Minibinder substitutions against a BMC domain-containing protein

The binder covers a surface of a bacterial BMC domain-containing protein where a helix lies beside strands and short loops. Aromatic and aliphatic side chains are exposed there, along with several charged residues and some accessible backbone. All structures and binding outcomes on this page come from computation, and none has been measured.

Target sequence: MAEQALGLVETLGFVGAVEAGDAALKAARVELKGYELATGGLVTVEIVGGVGAVQAAVEAGATAASQVGQLVSKHVIPRPHEELSKILKKQDKATKPPAEAPETHDDLKRMTVPQLRKLARSTKGIGATGRQISDMRKSDLLERIRTARQKG

Starting binder, a 69-residue minibinder with three helices: NPELEAVTDYFARAIERRGISGIEDAARLARELLEDFREDPSISEEDVMMASNLHEAAFILLAKMKANQ

Computed backbone of the complex, before any changes:
Amino acid sequence: MAEQALGLVETLGFVGAVEAGDAALKAARVELKGYELATGGLVTVEIVGGVGAVQAAVEAGATAASQVGQLVSKHVIPRPHEELSKILKKQDKATKPPAEAPETHDDLKRMTVPQLRKLARSTKGIGATGRQISDMRKSDLLERIRTARQKG
Amino acid sequence: NPELEAVTDYFARAIERRGISGIEDAARLARELLEDFREDPSISEEDVMMASNLHEAAFILLAKMKANQ
């Protein structure tokens, strides 16, 4: 596996962080790994890619963040050590973002009940209130989501 | 807060795809989340503030994308 550099742009609040992520993706061929939320309203934008691309992306992201919000710090870690890579891998890969097209049925079965409730609440045409969704069991959630997707 | 984290992750994926409709959906989710948080006294003031801030950020980004069309 090729090693990737890690870029970090830390802001106070989401306005700077979202702008930083957008600018970083436009500036270089990098991936937006995600946002890390911390107490005190701190948001860290995590950017991965080749070291030169990450350097350009972080600089562009930090500049954009300082123009629209509050930049706190920026860092580029060219070759994260194994220990740091373990920390980065703790990011929430289990949370599946809604896709333009539905995922396969097998992907839904792998989700936990809390994850399914969140998906159901974000599914248009689900036909259930938030309270009803909270009372549903896993099998009920799966069937409701499947039905709503077929009618969409 | 796991609901806030889920909407934040949705936002990150929408930004990577650069689709205005995805950002509109993320903004709607953030607004709905904020409304739910404001009505739930068990939600910390910090989480309410973060949800409000996420909604604001989504709106600003969406306006920027529409201006560049």

Helices 1 and 3 of the binder make most of the starting contacts. Each design is made from the best sequence so far, called the parent sequence, and is compared with it. Substitutions always refer to the binder.

Design 1. F11N in helix 1 is combined with I60L in helix 3. The variant's affinity for the target is estimated to be lower than that of the parent sequence. In the parent, F11 rests against target V18 and I60 against target V15, but the variant cannot be placed on the target with confidence. Asparagine replaces a large hydrophobic ring with a small polar group, while leucine keeps the size of isoleucine and moves its branch point. Losing the ring seems the more drastic change, though the two effects cannot be separated. Neither is kept.

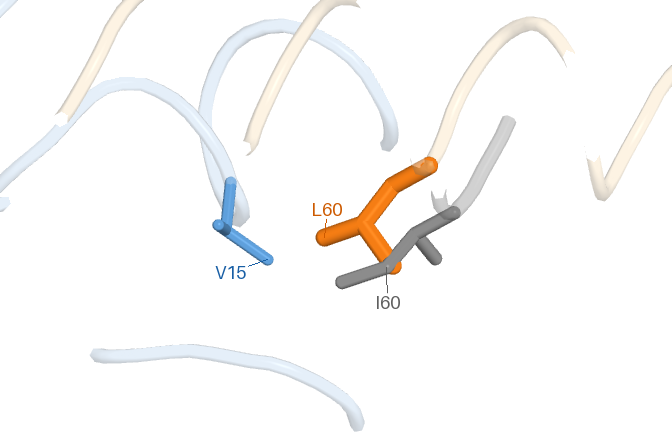
I60L near target V15, with the variant laid onto the earlier pose; the old side chain is gray, the new one orange and target residues blue. Throughout, dashed lines are the polar contacts of just the one model drawn; the text follows the consensus of the predictions, so the two can differ.

Design 2. E5W in helix 1 and N53M in helix 3 are made together. As a pair, they appear to disfavor binding in the prediction. E5 only grazes target L37, whereas N53 sits against target G13 and F14 and hydrogen-bonds to the F14 backbone. No reliable arrangement of the complex emerges for the variant. Methionine cannot reproduce the polar interaction of an amide, which may matter, but the bulky tryptophan could also be responsible. The parent stays.

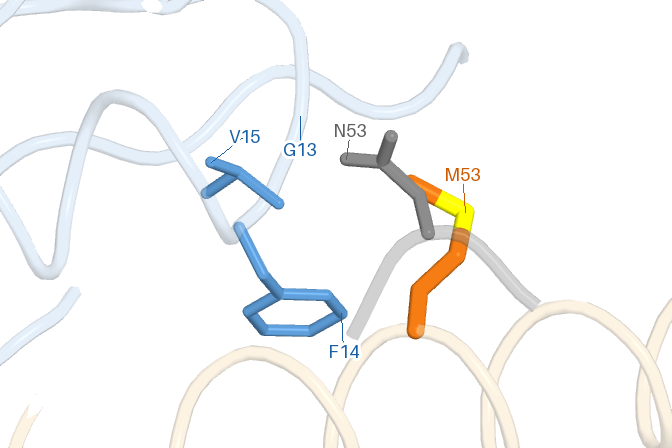
N53M with target G13, F14 and V15.

Design 3. R18E changes the loop after helix 1. Assuming the binder acquires it, the complex is predicted to be less stable. R18 hydrogen-bonds to the backbone of target L25 and lies along target K26. Glutamate might seem a natural partner for that lysine, but it is shorter and cannot donate a hydrogen bond to a backbone carbonyl. The variant's position on the target is uncertain, and it is dropped.

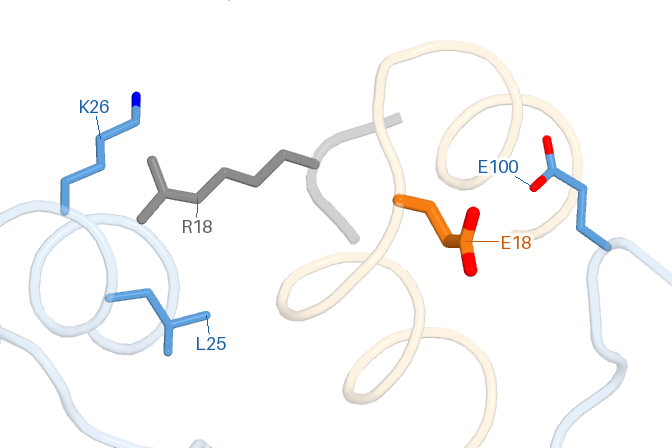
R18E with target L25, K26 and E100, the variant laid onto the earlier pose.

Design 4. R18M puts an uncharged residue at the same loop position. This variant's affinity is estimated to be lower than the parent's. Methionine retains a long, flexible chain that could lie against target K26, yet again no dependable binding geometry is found. Both replacements lack the guanidinium group, which suggests that its hydrogen bond to the target L25 backbone matters more than side-chain packing alone. R18 is retained.

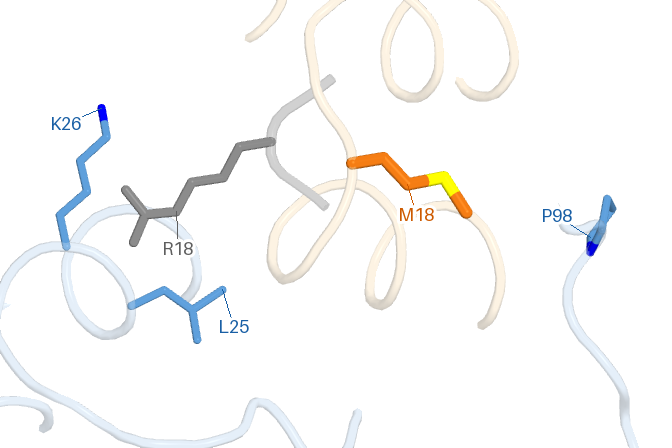
R18M with target L25, K26 and P98, the variant laid onto the earlier pose.

Design 5. N53S shortens a side chain in helix 3. Taken on its own, it appears to favor binding in the model. Serine keeps the hydrogen bond to the target F14 backbone and the packing against that residue, while the contact with target G13 disappears and the binder settles differently. A small hydroxyl-bearing side chain may satisfy the backbone with less crowding. That reading also fits design 2, where a longer, nonpolar residue occupies this position. N53S enters the parent sequence.

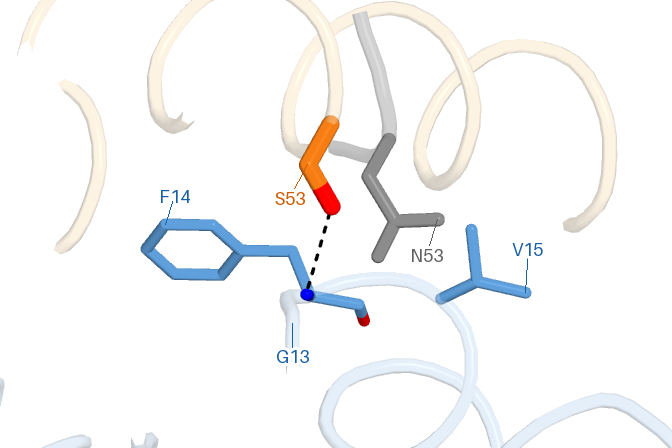
N53S with target G13, F14 and V15.

Design 6. I15Q places a polar residue in helix 1. With this substitution, the complex is expected to be much more stable. In the current parent, I15 packs against target D22, L32 and Y35. Glutamine still touches L32, and adds hydrogen bonds to Y35 and to the backbone of target V18. The site evidently mixes hydrophobic surface with polar groups, and glutamine probably suits it by serving both. The binder also moves, bringing its E16 against target E31 and breaking a salt bridge between its E3 and target R121. I15Q is carried forward.

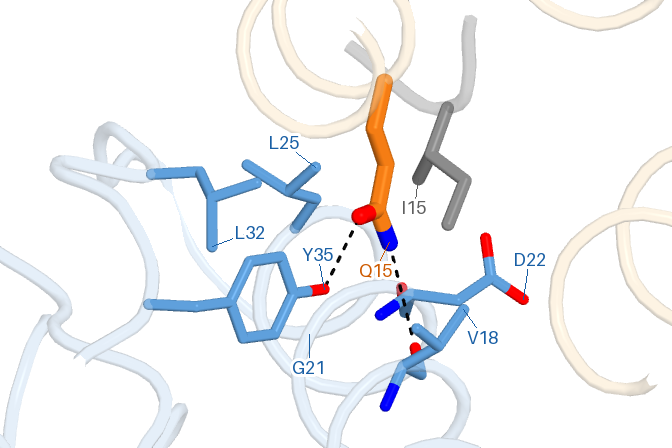
I15Q with target V18, G21, D22, L25, L32 and Y35.

Design 7. L34A trims a residue in helix 2. The variant's affinity is estimated to be close to that of the parent sequence. Neither leucine nor alanine makes a lasting contact with the target, so no interface packing is directly removed. The binder's placement changes without a clear computed gain or cost, and the parent stays.

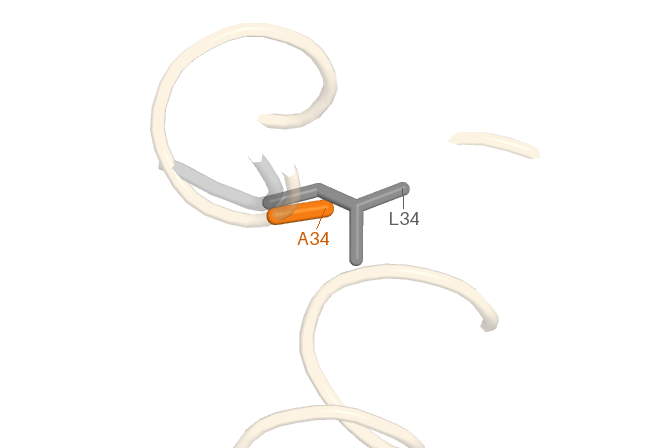
L34A, with the old binder laid onto the new pose and no target residue close enough to draw.

Design 8. T8V in helix 1 is paired with D25E in helix 2. Together they appear to be binding-neutral in the prediction. Valine has nearly the shape of threonine and packs against the same target rings, F14 and Y35. Binder position 25 has no persistent contact with either acidic residue. Binder M50 gains a contact with target L37, but this brings no clear advantage, and the pair is not kept.

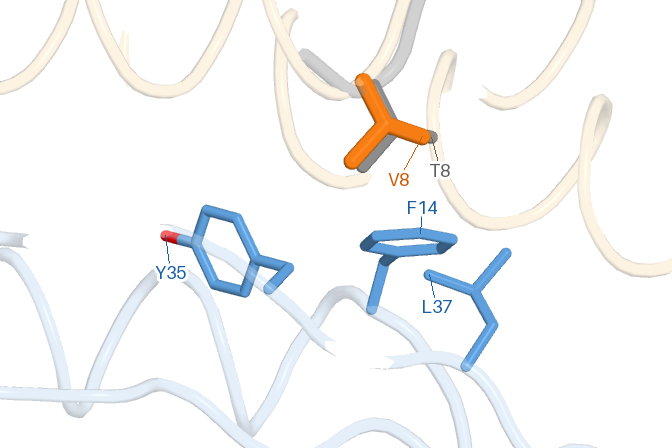
T8V with target F14, Y35 and L37.

Design 9. E16Q in helix 1 is combined with F59E in helix 3. Assuming the binder acquires both, the complex is predicted to be more stable. E16 hydrogen-bonds to the target L32 backbone but holds its negative charge close to target E31. Glutamine keeps that hydrogen bond and the packing against E31 without the like-charge pairing. It no longer packs against L32, and as the binder repositions, its R13 loses a hydrogen bond to the L32 backbone. Position 59 makes no regular target contact before or after. Relief of repulsion is a plausible explanation, although no design isolates either substitution. Both join the parent sequence.

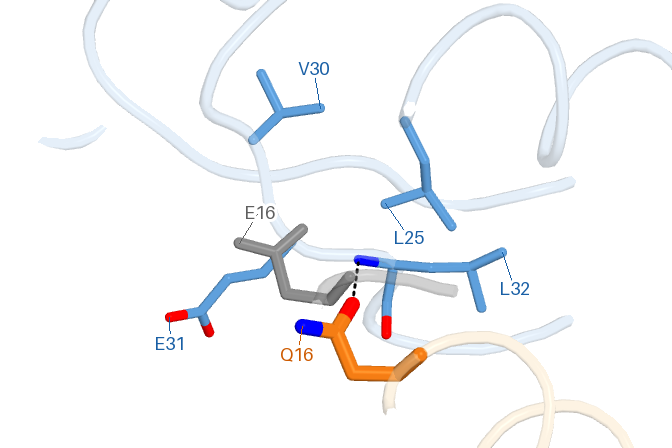
E16Q with target L25, V30, E31 and L32.

Design 10. T8V returns in helix 1, this time alone. The variant's estimated affinity is close to the parent's. Valine again lies against target F14 and Y35, and binder M50 again reaches target L37, here with an altered placement of the binder. Exchanging a hydroxyl for a methyl group makes little difference, suggesting that this position contributes mainly through shape. T8 stays.

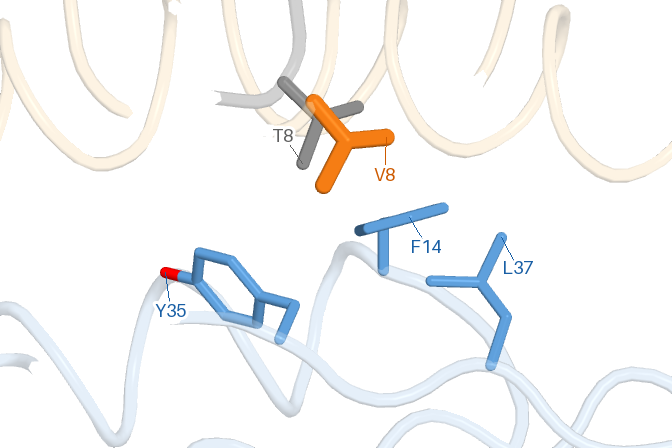
T8V with target F14, Y35 and L37.

Design 11. V7W enlarges a residue in helix 1. Taken on its own, it appears to disfavor binding strongly in the model. Neither side chain touches the target consistently, so direct contacts do not explain the result. The binder does sit differently, and the large ring may disturb its own helix packing or its approach to the target. The substitution is discarded.

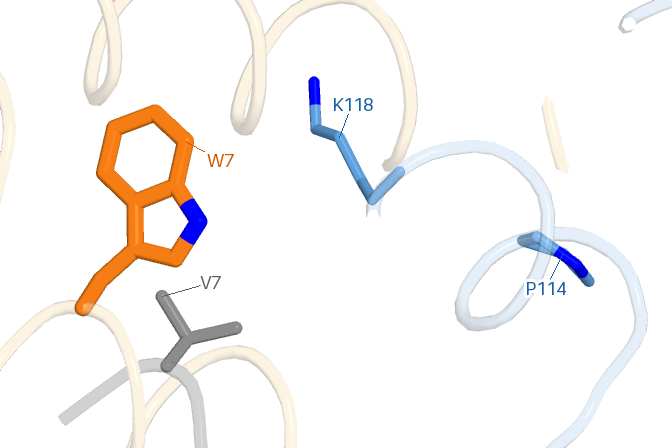
V7W with target P114 and K118.

Design 12. I23T makes a helix 2 residue smaller and more polar. With it, the complex is expected to be about as stable as before. Position 23 has no sustained contact with the target in either form. Binder F11 picks up packing against target Y35, with no clear effect on the outcome, and the parent is unchanged.

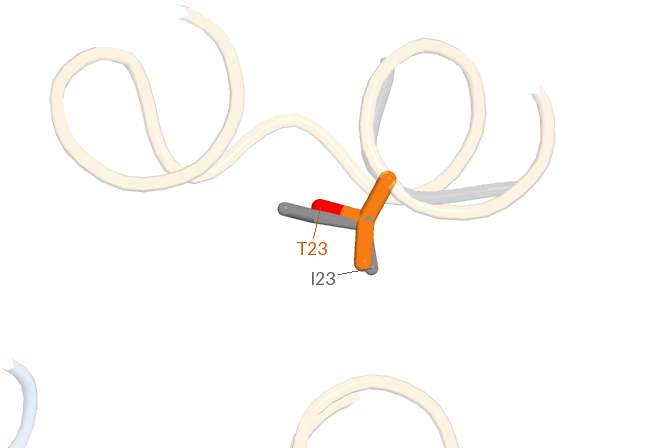
I23T, with the old binder laid onto the new pose and no target residue close enough to draw.

Design 13. Q16N shortens the helix 1 amide by a methylene group. The variant's affinity is estimated to be similar to that of the parent sequence. Asparagine preserves the hydrogen bond to the target L32 backbone and packs against both E31 and L32. The binder adjusts its position, and its R18 gains a hydrogen bond to the target V30 backbone. A neutral amide of either length seems to serve here. Q16 is retained.

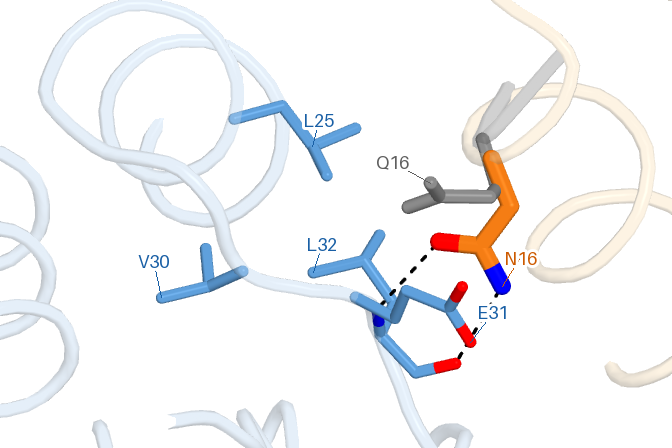
Q16N with target L25, V30, E31 and L32.

Design 14. S21E in helix 2 accompanies K66R in helix 3. The pair appears to be binding-neutral in the calculation. One adds a negative charge and the other preserves a positive one, but neither position engages the target steadily before or after. Although the binding geometry changes, the parent stays.

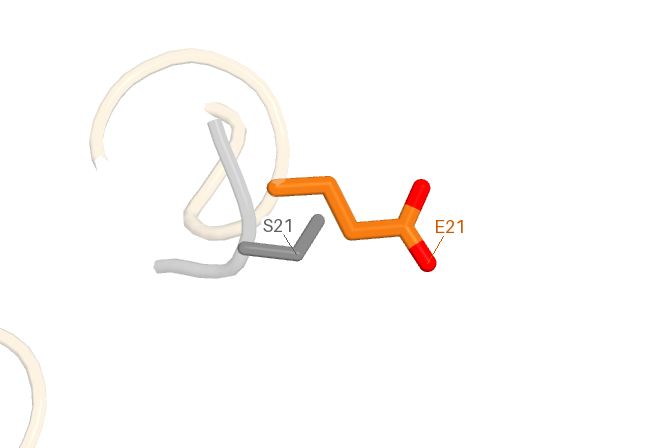
S21E, with no target residue close enough to draw.

Design 15. I43V removes a methyl group in the loop before helix 3. Assuming the binder acquires it, the complex is predicted to be roughly as stable as before. The binder is placed differently, but neither residue forms a stable target contact, consistent with the lack of effect from so conservative a change. It is not carried forward.

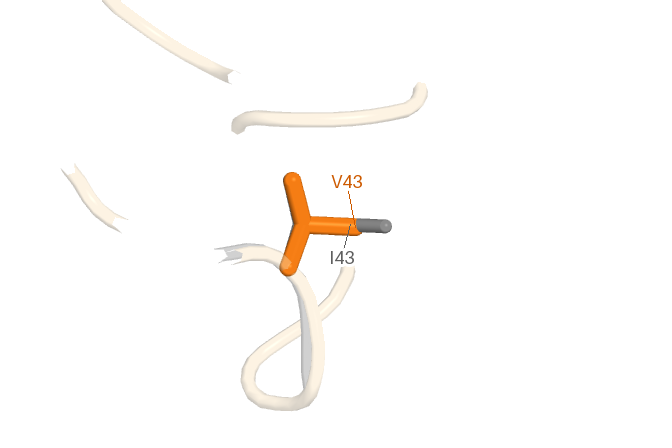
I43V, with the old binder laid onto the new pose and no target residue close enough to draw.

Design 16. D9S removes a charge from helix 1. The variant's estimated affinity is about that of the parent sequence. Aspartate has no consistent partner on the target, and serine only brushes target A94 and T95. Such glancing contact probably buries too little surface to matter, and D9 stays.

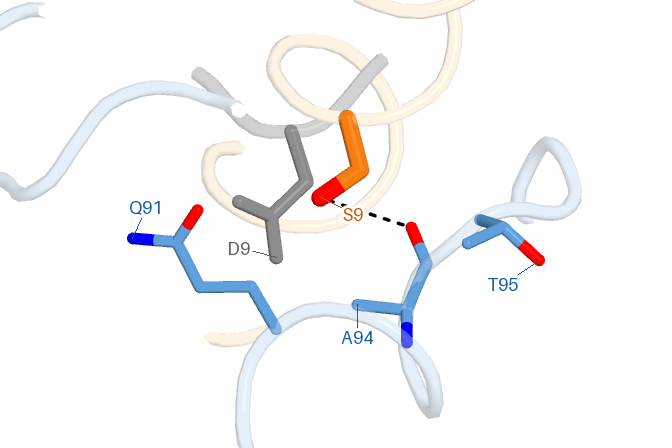
D9S with target Q91, A94 and T95.

Design 17. L54Y introduces an aromatic ring into helix 3. Taken on its own, it appears to disfavor binding strongly in the prediction. Tyrosine still packs against target F14, as leucine does, but the binder is displaced. Its T8 loses contact with target Y35, and its Q15 loses the hydrogen bond to the target V18 backbone. The larger ring probably fits beside F14 only by pushing helix 1 out of position. L54 is retained.

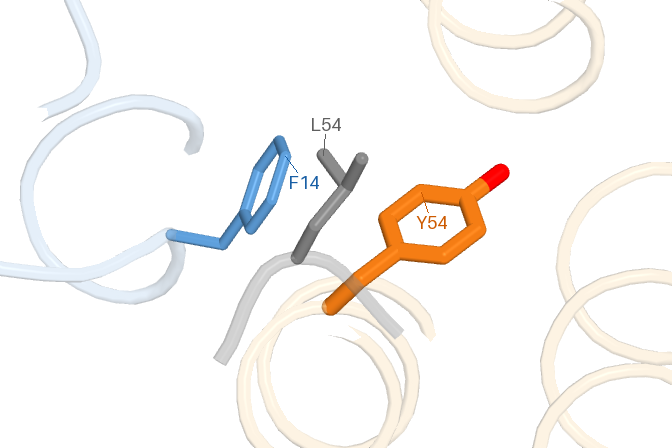
L54Y with target F14.

The best sequence overall is that of design 9, which carries I15Q, E16Q, N53S and F59E. It is predicted to bind far better than the starting binder, and its interface is modelled with confidence.

Final sequence: NPELEAVTDYFARAQQRRGISGIEDAARLARELLEDFREDPSISEEDVMMASSLHEAAEILLAKMKANQ

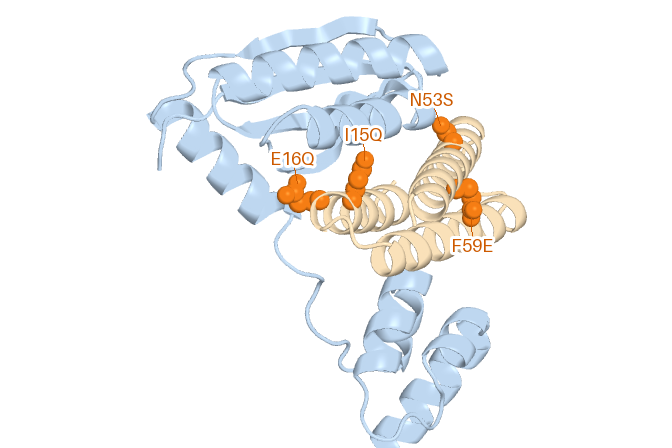
The whole final complex, with the target pale blue, the binder pale orange and side chains that differ from the start as orange spheres.

The predictions favor a close-fitting, mostly hydrophobic cover over target F14, V15, V18 and Y35. Binder T8, F11, A12, M50, L54, A57, I60 and L61 supply it. Position 8 accepts threonine or valine, while position 54 does much better with leucine than with tyrosine. F11 and I60 are best left alone on the available evidence, although they are only changed together.

Around that cover, the predictions favor polar side chains that reach the target's backbone: glutamine at binder position 15 for target V18 and the Y35 side chain, arginine at 18 for target L25, and serine at 53 for target F14. At position 16, either neutral amide bonds to the target L32 backbone and avoids a negative charge beside E31, though the benefit is seen only alongside F59E. The final model also has binder E46 bonded to the target G40 backbone, and salt bridges from binder K64 to target E19 and D22 and from binder E32 to target R117. No design tests these positions.

The changes the predictions most clearly disfavor are a large aromatic residue at binder position 7 or 54 and replacement of R18 with glutamate or methionine. Modest substitutions at positions without target contacts generally leave predicted binding unchanged, and an extra contact alone is no sign of a better design.